Editing an antibody against a cold-shock protein

The target is a cold-shock protein from Acidimicrobiales, possibly one domain of it: METDALLDGVVTSWDDPRGLGEITAADGRTFALQCTDLADGSRTTEAGAAVTFGVRPGHRGRWQAVAVTRR

The starting antibody Fv, numbered sequentially along each chain: VH: EVQLVESGGDLVKPGGSLKLSCAASRFTFSDYDMSWVRQTPDKRLEWVATITALGANKYYPDSVKGRFTISRDNAKNTLYLQMSSLRSEDTAMYYCARDDEDHMAYWGQGTSVTVSS VL: DVVMTQTPLSLPVSLGDQASISCRSSQSEQTPNGFAIRHWYLQKPGQSPKVLMYKVSNRASGVSDRFSGSGSGTDFTLKISRVEAEDLGVYFCSQVYDWQDTFGAGTKLELK

Backbone model:
Amino acid sequence: METDALLDGVVTSWDDPRGLGEITAADGRTFALQCTDLADGSRTTEAGAAVTFGVRPGHRGRWQAVAVTRR
Amino acid sequence: EVQLVESGGDLVKPGGSLKLSCAASRFTFSDYDMSWVRQTPDKRLEWVATITALGANKYYPDSVKGRFTISRDNAKNTLYLQMSSLRSEDTAMYYCARDDEDHMAYWGQGTSVTVSS
Amino acid sequence: DVVMTQTPLSLPVSLGDQASISCRSSQSEQTPNGFAIRHWYLQKPGQSPKVLMYKVSNRASGVSDRFSGSGSGTDFTLKISRVEAEDLGVYFCSQVYDWQDTFGAGTKLELK
């Protein structure tokens, strides 16, 4: 699936050593998060962070967040 | 062409343990997720495990979770499957496969595991 | 758990026939967490399985354009426009969803 619009969500988990996490949108959809998809280039975030993000198909059948930006 | 060679298959009693290896060559091993798939005597295919390219994440079906561990040594270009608490239903030909994003593009020739009293 | 149902389980053909193999997944194509990615594998006698089609309709390297794939929702289909002897073997459908792979039981394509 692809979307033309950015979504709002919250980082609901973050594993800083691995640079991996999850974002949950308000409608309950979940999205994989990689440190390389953080738009500010920091490669780190935290659970509870409010974000906007785009969506692309990720590895092996998981939706992936891209261009993840703090709100 | 991609080359994958499995080894370590054996006859093992129920409750036993076994470690399988898969030697990879002719591609940059650390660029690819890798999987194990088994083919049971009735010829059905069952996915067993996947490990991400750098080894950070590992995935299993419920049928083997807690009993099998996938691992890799990227310096040695080798994929492993540590099997414990083996059961008769684990009897199968075990294949190593390279994932190209989301499909198993290349498979080895398999190594045979038999779990029998 | 996802169940992949292949029909038929055995498909006797004559060379030159058209052939069609169907696969039905118990899982929706898209869910809140992900999407199902669907493939076909062929296992010829005495060989390991090989990828034939990936992402429904893309032929793997070296696969004849006699093979085509289609489908959406829960159902997807592999078609062979003219069966040749090299096509004989067992065809497995599969899907991956949220890092979990599931295979169908296989369809044996064999001569009448």

Nothing here was measured in a lab, and every structure and outcome is a computed prediction.

What do VL p.Glu29Ser and VL p.Gln100Arg do to the starting design, which serves as the first reference? The candidate ranks about level, so the reference stays. Neither position, in CDR-L1 and CDR-L3 respectively, holds a steady target contact before or after, which may explain why the shift in charge matters little.

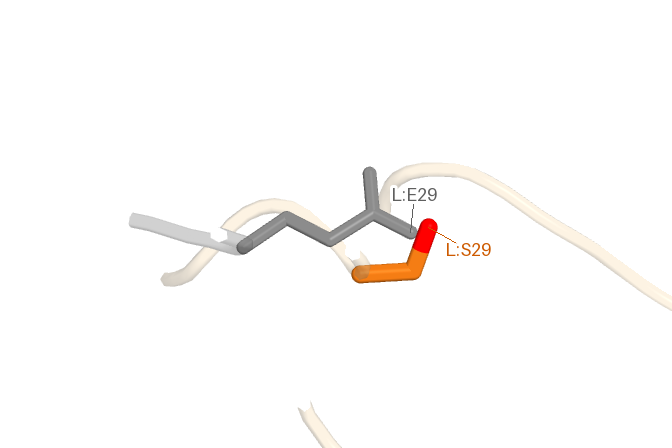
VL p.Glu29Ser, with the old side chain gray and the new one orange; target residues, otherwise blue, are too distant to appear. Only one of the repeated predictions is pictured each time, with dashes for its possible hydrogen bonds; a bond that most other predictions lack is treated as absent in the text.

How does a candidate with VL p.Pro32Ser and VL p.Gly34Val fare? It ranks far worse and is dropped. In the reference's CDR-L1, Pro32 rests against target Arg29 and the Gly34 backbone hydrogen-bonds to target Trp63. The candidate cannot be placed reliably, but branched valine may disfavor a backbone shape that glycine allows.

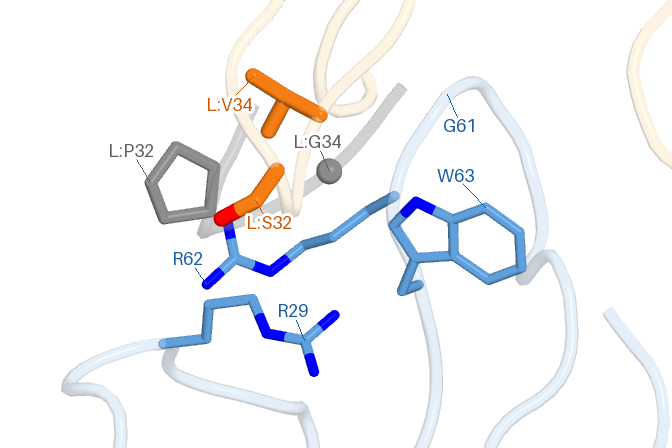
VL p.Pro32Ser and p.Gly34Val near target Arg29, Gly61, Arg62 and Trp63.

What about VL p.Asn33Asp with VL p.Phe35Ile, in the same loop? Computed binding falls sharply, and both are discarded. Asn33 hydrogen-bonds to target Thr30, Arg62 and Trp63, while Phe35 lies against target Pro57, Gly61, Arg62 and Trp63. No dependable pose emerges. Aspartate lacks the amide's hydrogen-bond donor and isoleucine lacks the broad ring, so either could be responsible.

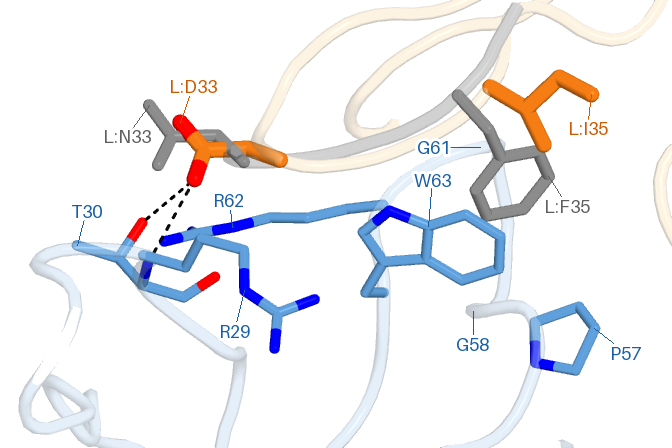
VL p.Asn33Asp and p.Phe35Ile with target Thr30, Pro57 and Gly61 through Trp63.

Where does VH p.Asp102Ile with VL p.Asp101Gly rank? It comes in lower, leaving the reference in place. Both aspartates, in CDR-H3 and CDR-L3, meet target Arg60, the first by packing and the second through a salt bridge. The new pose is uncertain, but removing two negative charges near an arginine plausibly costs attraction.

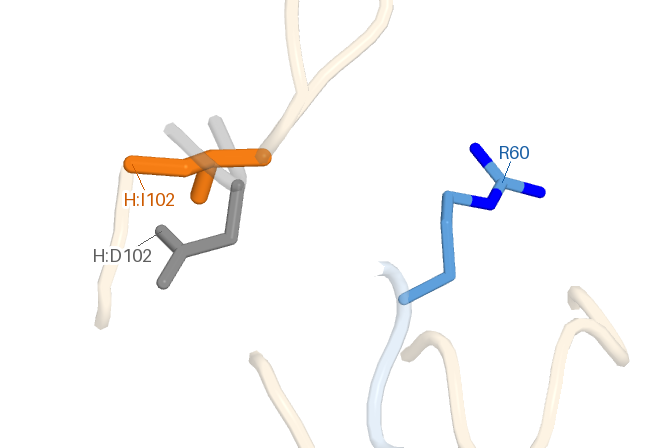
VH p.Asp102Ile beside target Arg60.

And if VL p.Asp101Gly comes with VL p.Ile37Val instead? This too ranks worse and is set aside, again without a trustworthy pose. Valine shortens a CDR-L1 side chain that packs against target Arg60 and Gly61. The missing Asp101 salt bridge is common to both losses and is the likely cause, though that edit is never tested alone.

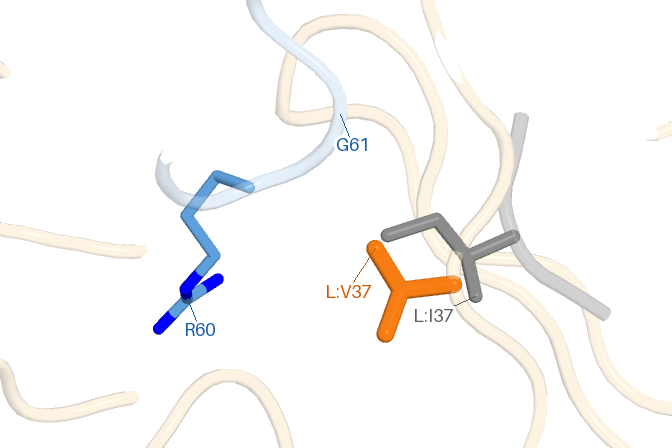
VL p.Ile37Val beside target Arg60 and Gly61.

What follows from VH p.Ala56Gly and VL p.Pro32Gly? The result is a large predicted gain, and this candidate becomes the reference. VH position 56, in CDR-H2, keeps its backbone hydrogen bond to target Arg18, while VL Gly32 only grazes target Arg29 and Trp63. VL Thr31 loses its backbone bond to Trp63, but VH Asp33 gains a hydrogen bond to target His59, VH Glu101 packs against that histidine, and VH Asp99 against Arg60. Added flexibility may let the antibody settle more closely, though neither glycine can be credited separately.

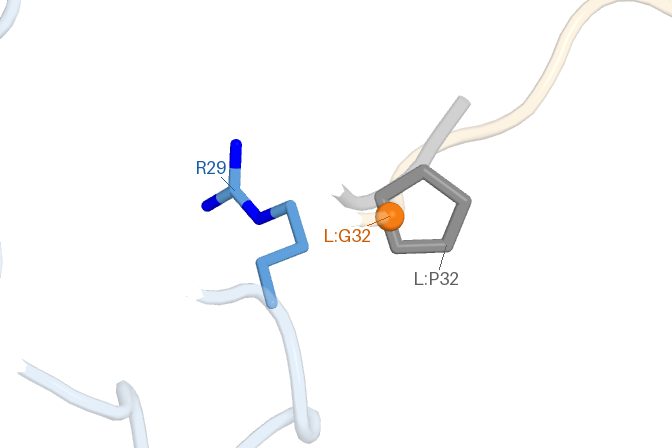
VL p.Pro32Gly next to target Arg29.

How do VH p.Ser35Gln and VL p.Gly34Glu compare with this reference? They rank far lower and are not kept. Ser35, in CDR-H1, just brushes target Arg60, and Gly34 bonds through its backbone to target Trp63. Both replacements are longer and may crowd the interface, although the pose is too uncertain to show it.

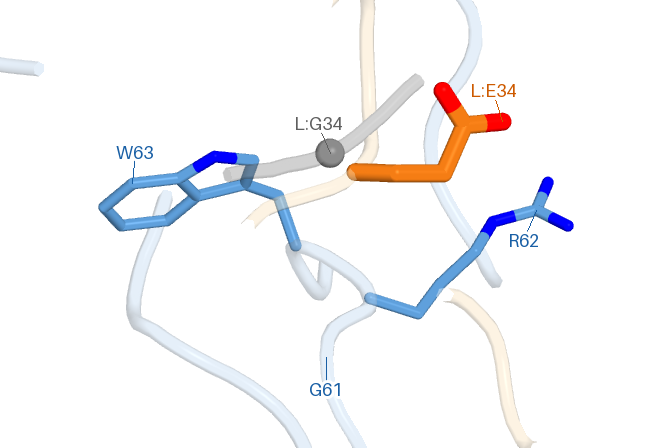
VL p.Gly34Glu near target Gly61, Arg62 and Trp63.

What happens with VL p.Gly34Ser and VL p.Ile37Phe? The predicted loss is large, so the reference stands. With no reliable pose, the fate of the Gly34 bond to target Trp63 is unknown. Even serine may be too much there, or phenylalanine may not fit where Ile37 meets target Gly61.

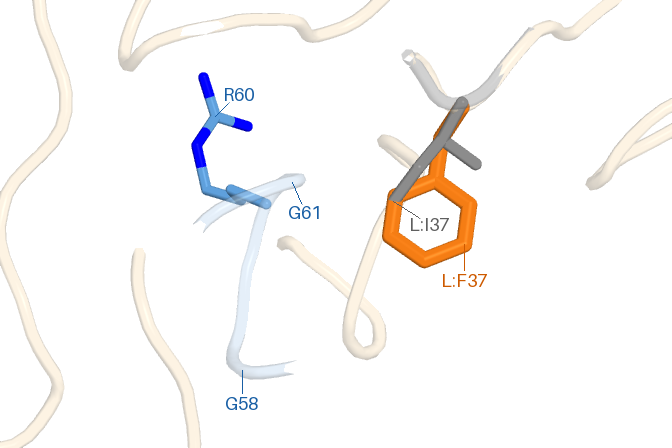
VL p.Ile37Phe laid onto the reference pose, with target Gly58, Arg60 and Gly61.

What is the effect of VH p.Ser35Gly with VH p.Asn57His? The ranking is essentially unchanged, and neither is adopted. Gly35 gives up a faint touch on target Arg60, while position 57, in CDR-H2, trades a hydrogen bond to target Arg18 for packing against target Leu20. VH Asp102 gains contacts with Arg60 as VH Thr50 and Asp99 lose some, and VH Asp33 loses its bond to target His59. These exchanges may roughly cancel.

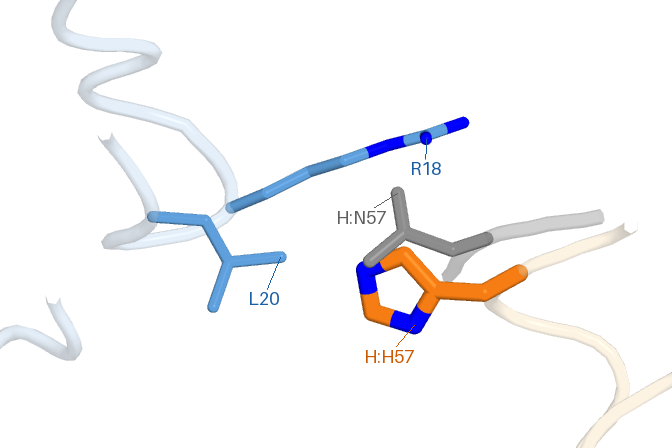
VH p.Asn57His with target Arg18 and Leu20.

How does VH p.Asn57Ser do alongside VL p.Gly34Ser? Computed binding goes down steeply, and the pair is rejected. Ser57 loses the bond to target Arg18 and scarcely reaches target Leu20. Ser34 only skims target Gly61, Arg62 and Trp63, without glycine's backbone bond, and neighboring VL Asn33 loses its bond to Arg62. Since His57 gave up the Arg18 bond with no net penalty, suspicion falls mainly on Ser34.

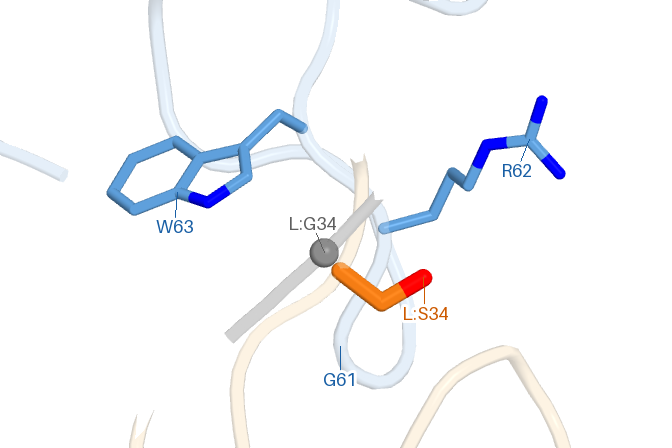
VL p.Gly34Ser alongside target Gly61, Arg62 and Trp63.

What comes of VH p.Gly56Pro and VL p.Gly32Tyr? The candidate ranks much lower and goes no further. Proline restricts a backbone that was bonded to target Arg18, and tyrosine adds bulk where glycine lightly touched target Arg29 and Trp63. Either could disturb the fit, but no firm pose is available to distinguish them.

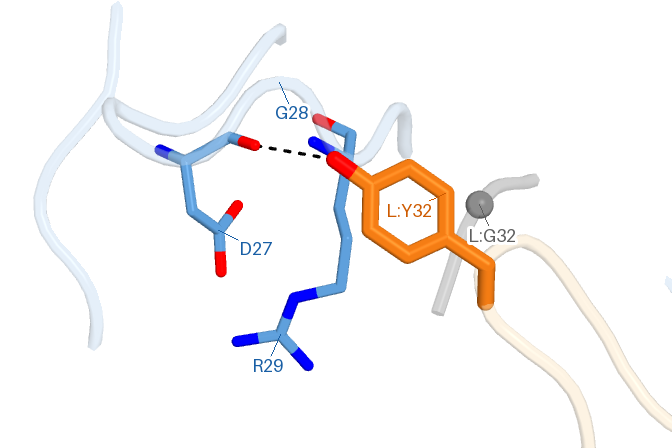
VL p.Gly32Tyr near target Asp27, Gly28 and Arg29.

How does VH p.Gly56Leu with VL p.Asp98Lys turn out? It brings a large predicted loss and is dropped. Leu56 keeps the backbone bond to target Arg18 and adds packing. In CDR-L3, Lys98 still bonds to the target Arg60 backbone, but loses the backbone bond to Gly61 and the salt bridge to Arg62. Placing a positive charge against that arginine is probably unfavorable.

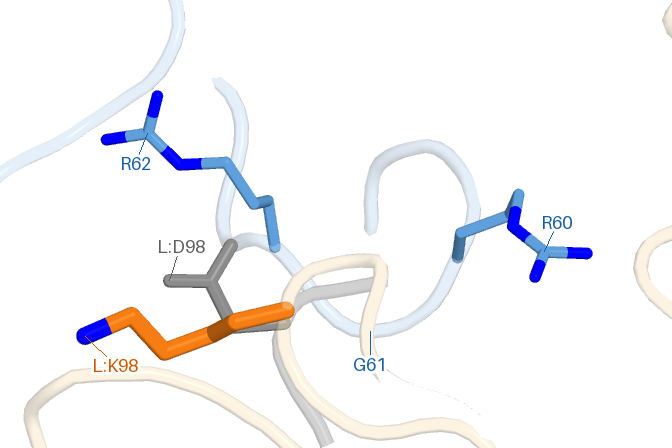
VL p.Asp98Lys with target Arg60, Gly61 and Arg62.

And VH p.Gly56Val with VL p.Asp98Glu? This pair also ranks far worse, and the reference holds. Val56 packs against target Arg18 without the backbone bond. Glu98 keeps both backbone bonds, yet lies against target Arg62 with no salt bridge, suggesting that length matters as well as charge. As with the leucine and lysine pair, VH Asp33 loses its bond to target His59.

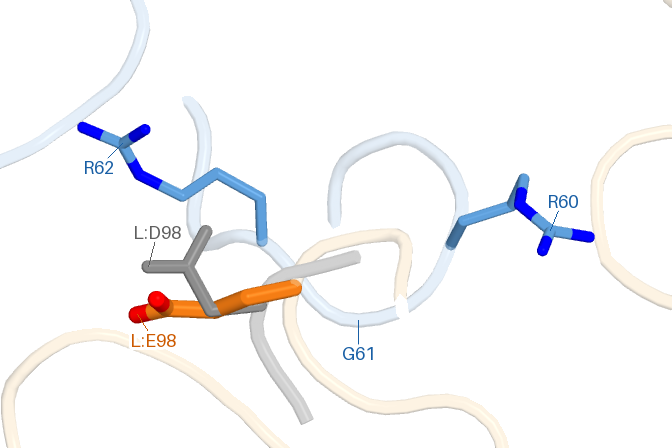
VL p.Asp98Glu with target Arg60, Gly61 and Arg62.

What does exchanging ring side chains through VL p.Phe35Trp and VL p.Trp99Leu do? Computed binding drops a long way, so neither carries forward. Trp35 retains most of phenylalanine's contacts but loses target Arg62. Leu99, in CDR-L3, keeps backbone bonding to target Arg60 but none of tryptophan's packing against His59, Arg60 and Arg62. The VH contacts with His59 also vanish, so the original rings probably fit this surface more closely.

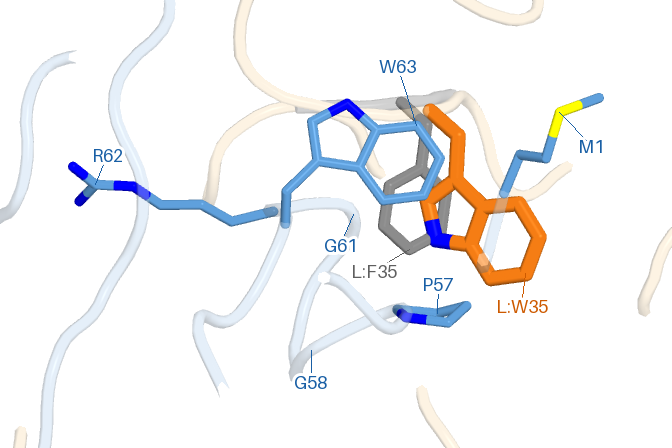
VL p.Phe35Trp with target Pro57, Gly58 and Gly61 through Trp63.

Where do VH p.Lys58Thr and VL p.Thr31Asn leave the design? It ranks better and becomes the reference. VH position 58, in CDR-H2, has no steady target contact either way, and VL Asn31, in CDR-L1, gains only a slight touch on target Arg29. These contacts do not explain the gain.

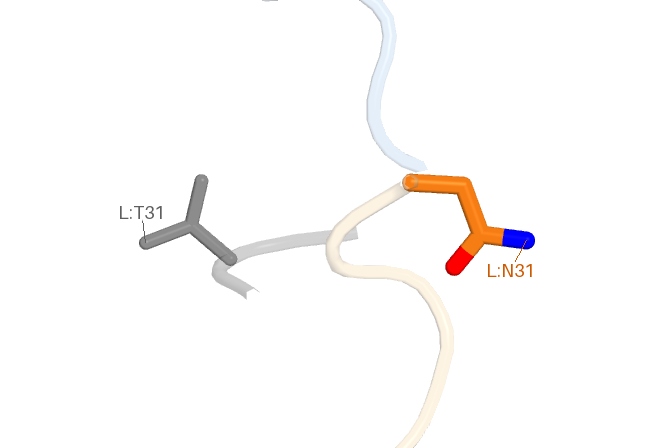
VL p.Thr31Asn, with the earlier binder laid onto the candidate's pose and no target residue near enough to draw.

This candidate is the best overall, carrying VH p.Ala56Gly, VH p.Lys58Thr, VL p.Thr31Asn and VL p.Pro32Gly. It ranks far above the start, with moderate confidence in its predicted interface.

Its sequence: VH: EVQLVESGGDLVKPGGSLKLSCAASRFTFSDYDMSWVRQTPDKRLEWVATITALGGNTYYPDSVKGRFTISRDNAKNTLYLQMSSLRSEDTAMYYCARDDEDHMAYWGQGTSVTVSS VL: DVVMTQTPLSLPVSLGDQASISCRSSQSEQNGNGFAIRHWYLQKPGQSPKVLMYKVSNRASGVSDRFSGSGSGTDFTLKISRVEAEDLGVYFCSQVYDWQDTFGAGTKLELK

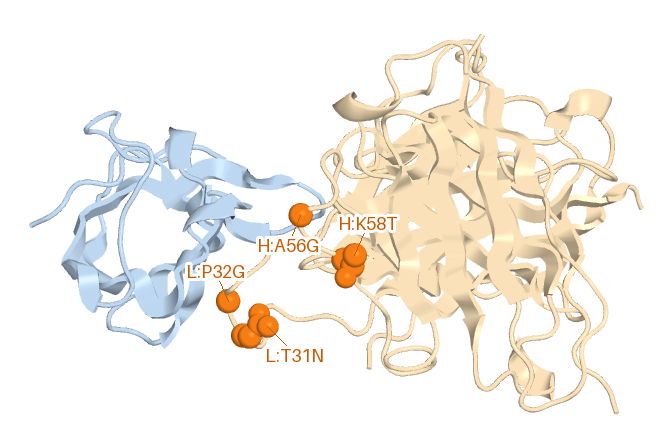
The final complex, with the target pale blue, the antibody pale orange and side chains that differ from the start as orange spheres.

The predictions favor a binder that grips the target from His59 to Trp63. Target Arg60 takes salt bridges from VH Asp99 and VL Asp101 and a hydrogen bond from VH Thr50, Arg62 pairs with the short acid VL Asp98, and His59 meets VH Asp33 and Glu101. VL Phe35 and Trp99 supply aromatic packing, VL Ile37 covers target Gly61, and the VL Asn33 amide reaches target Thr30. Glycine is favored at VL 34, beside target Trp63, and at VL 32 and VH 56, near target Arg29 and Arg18. Because edits always came in pairs, individual preferences remain inferences, but the predictions argue against adding bulk at those glycines, removing or lengthening the VL acids that pair with the arginines, and replacing the two aromatic side chains.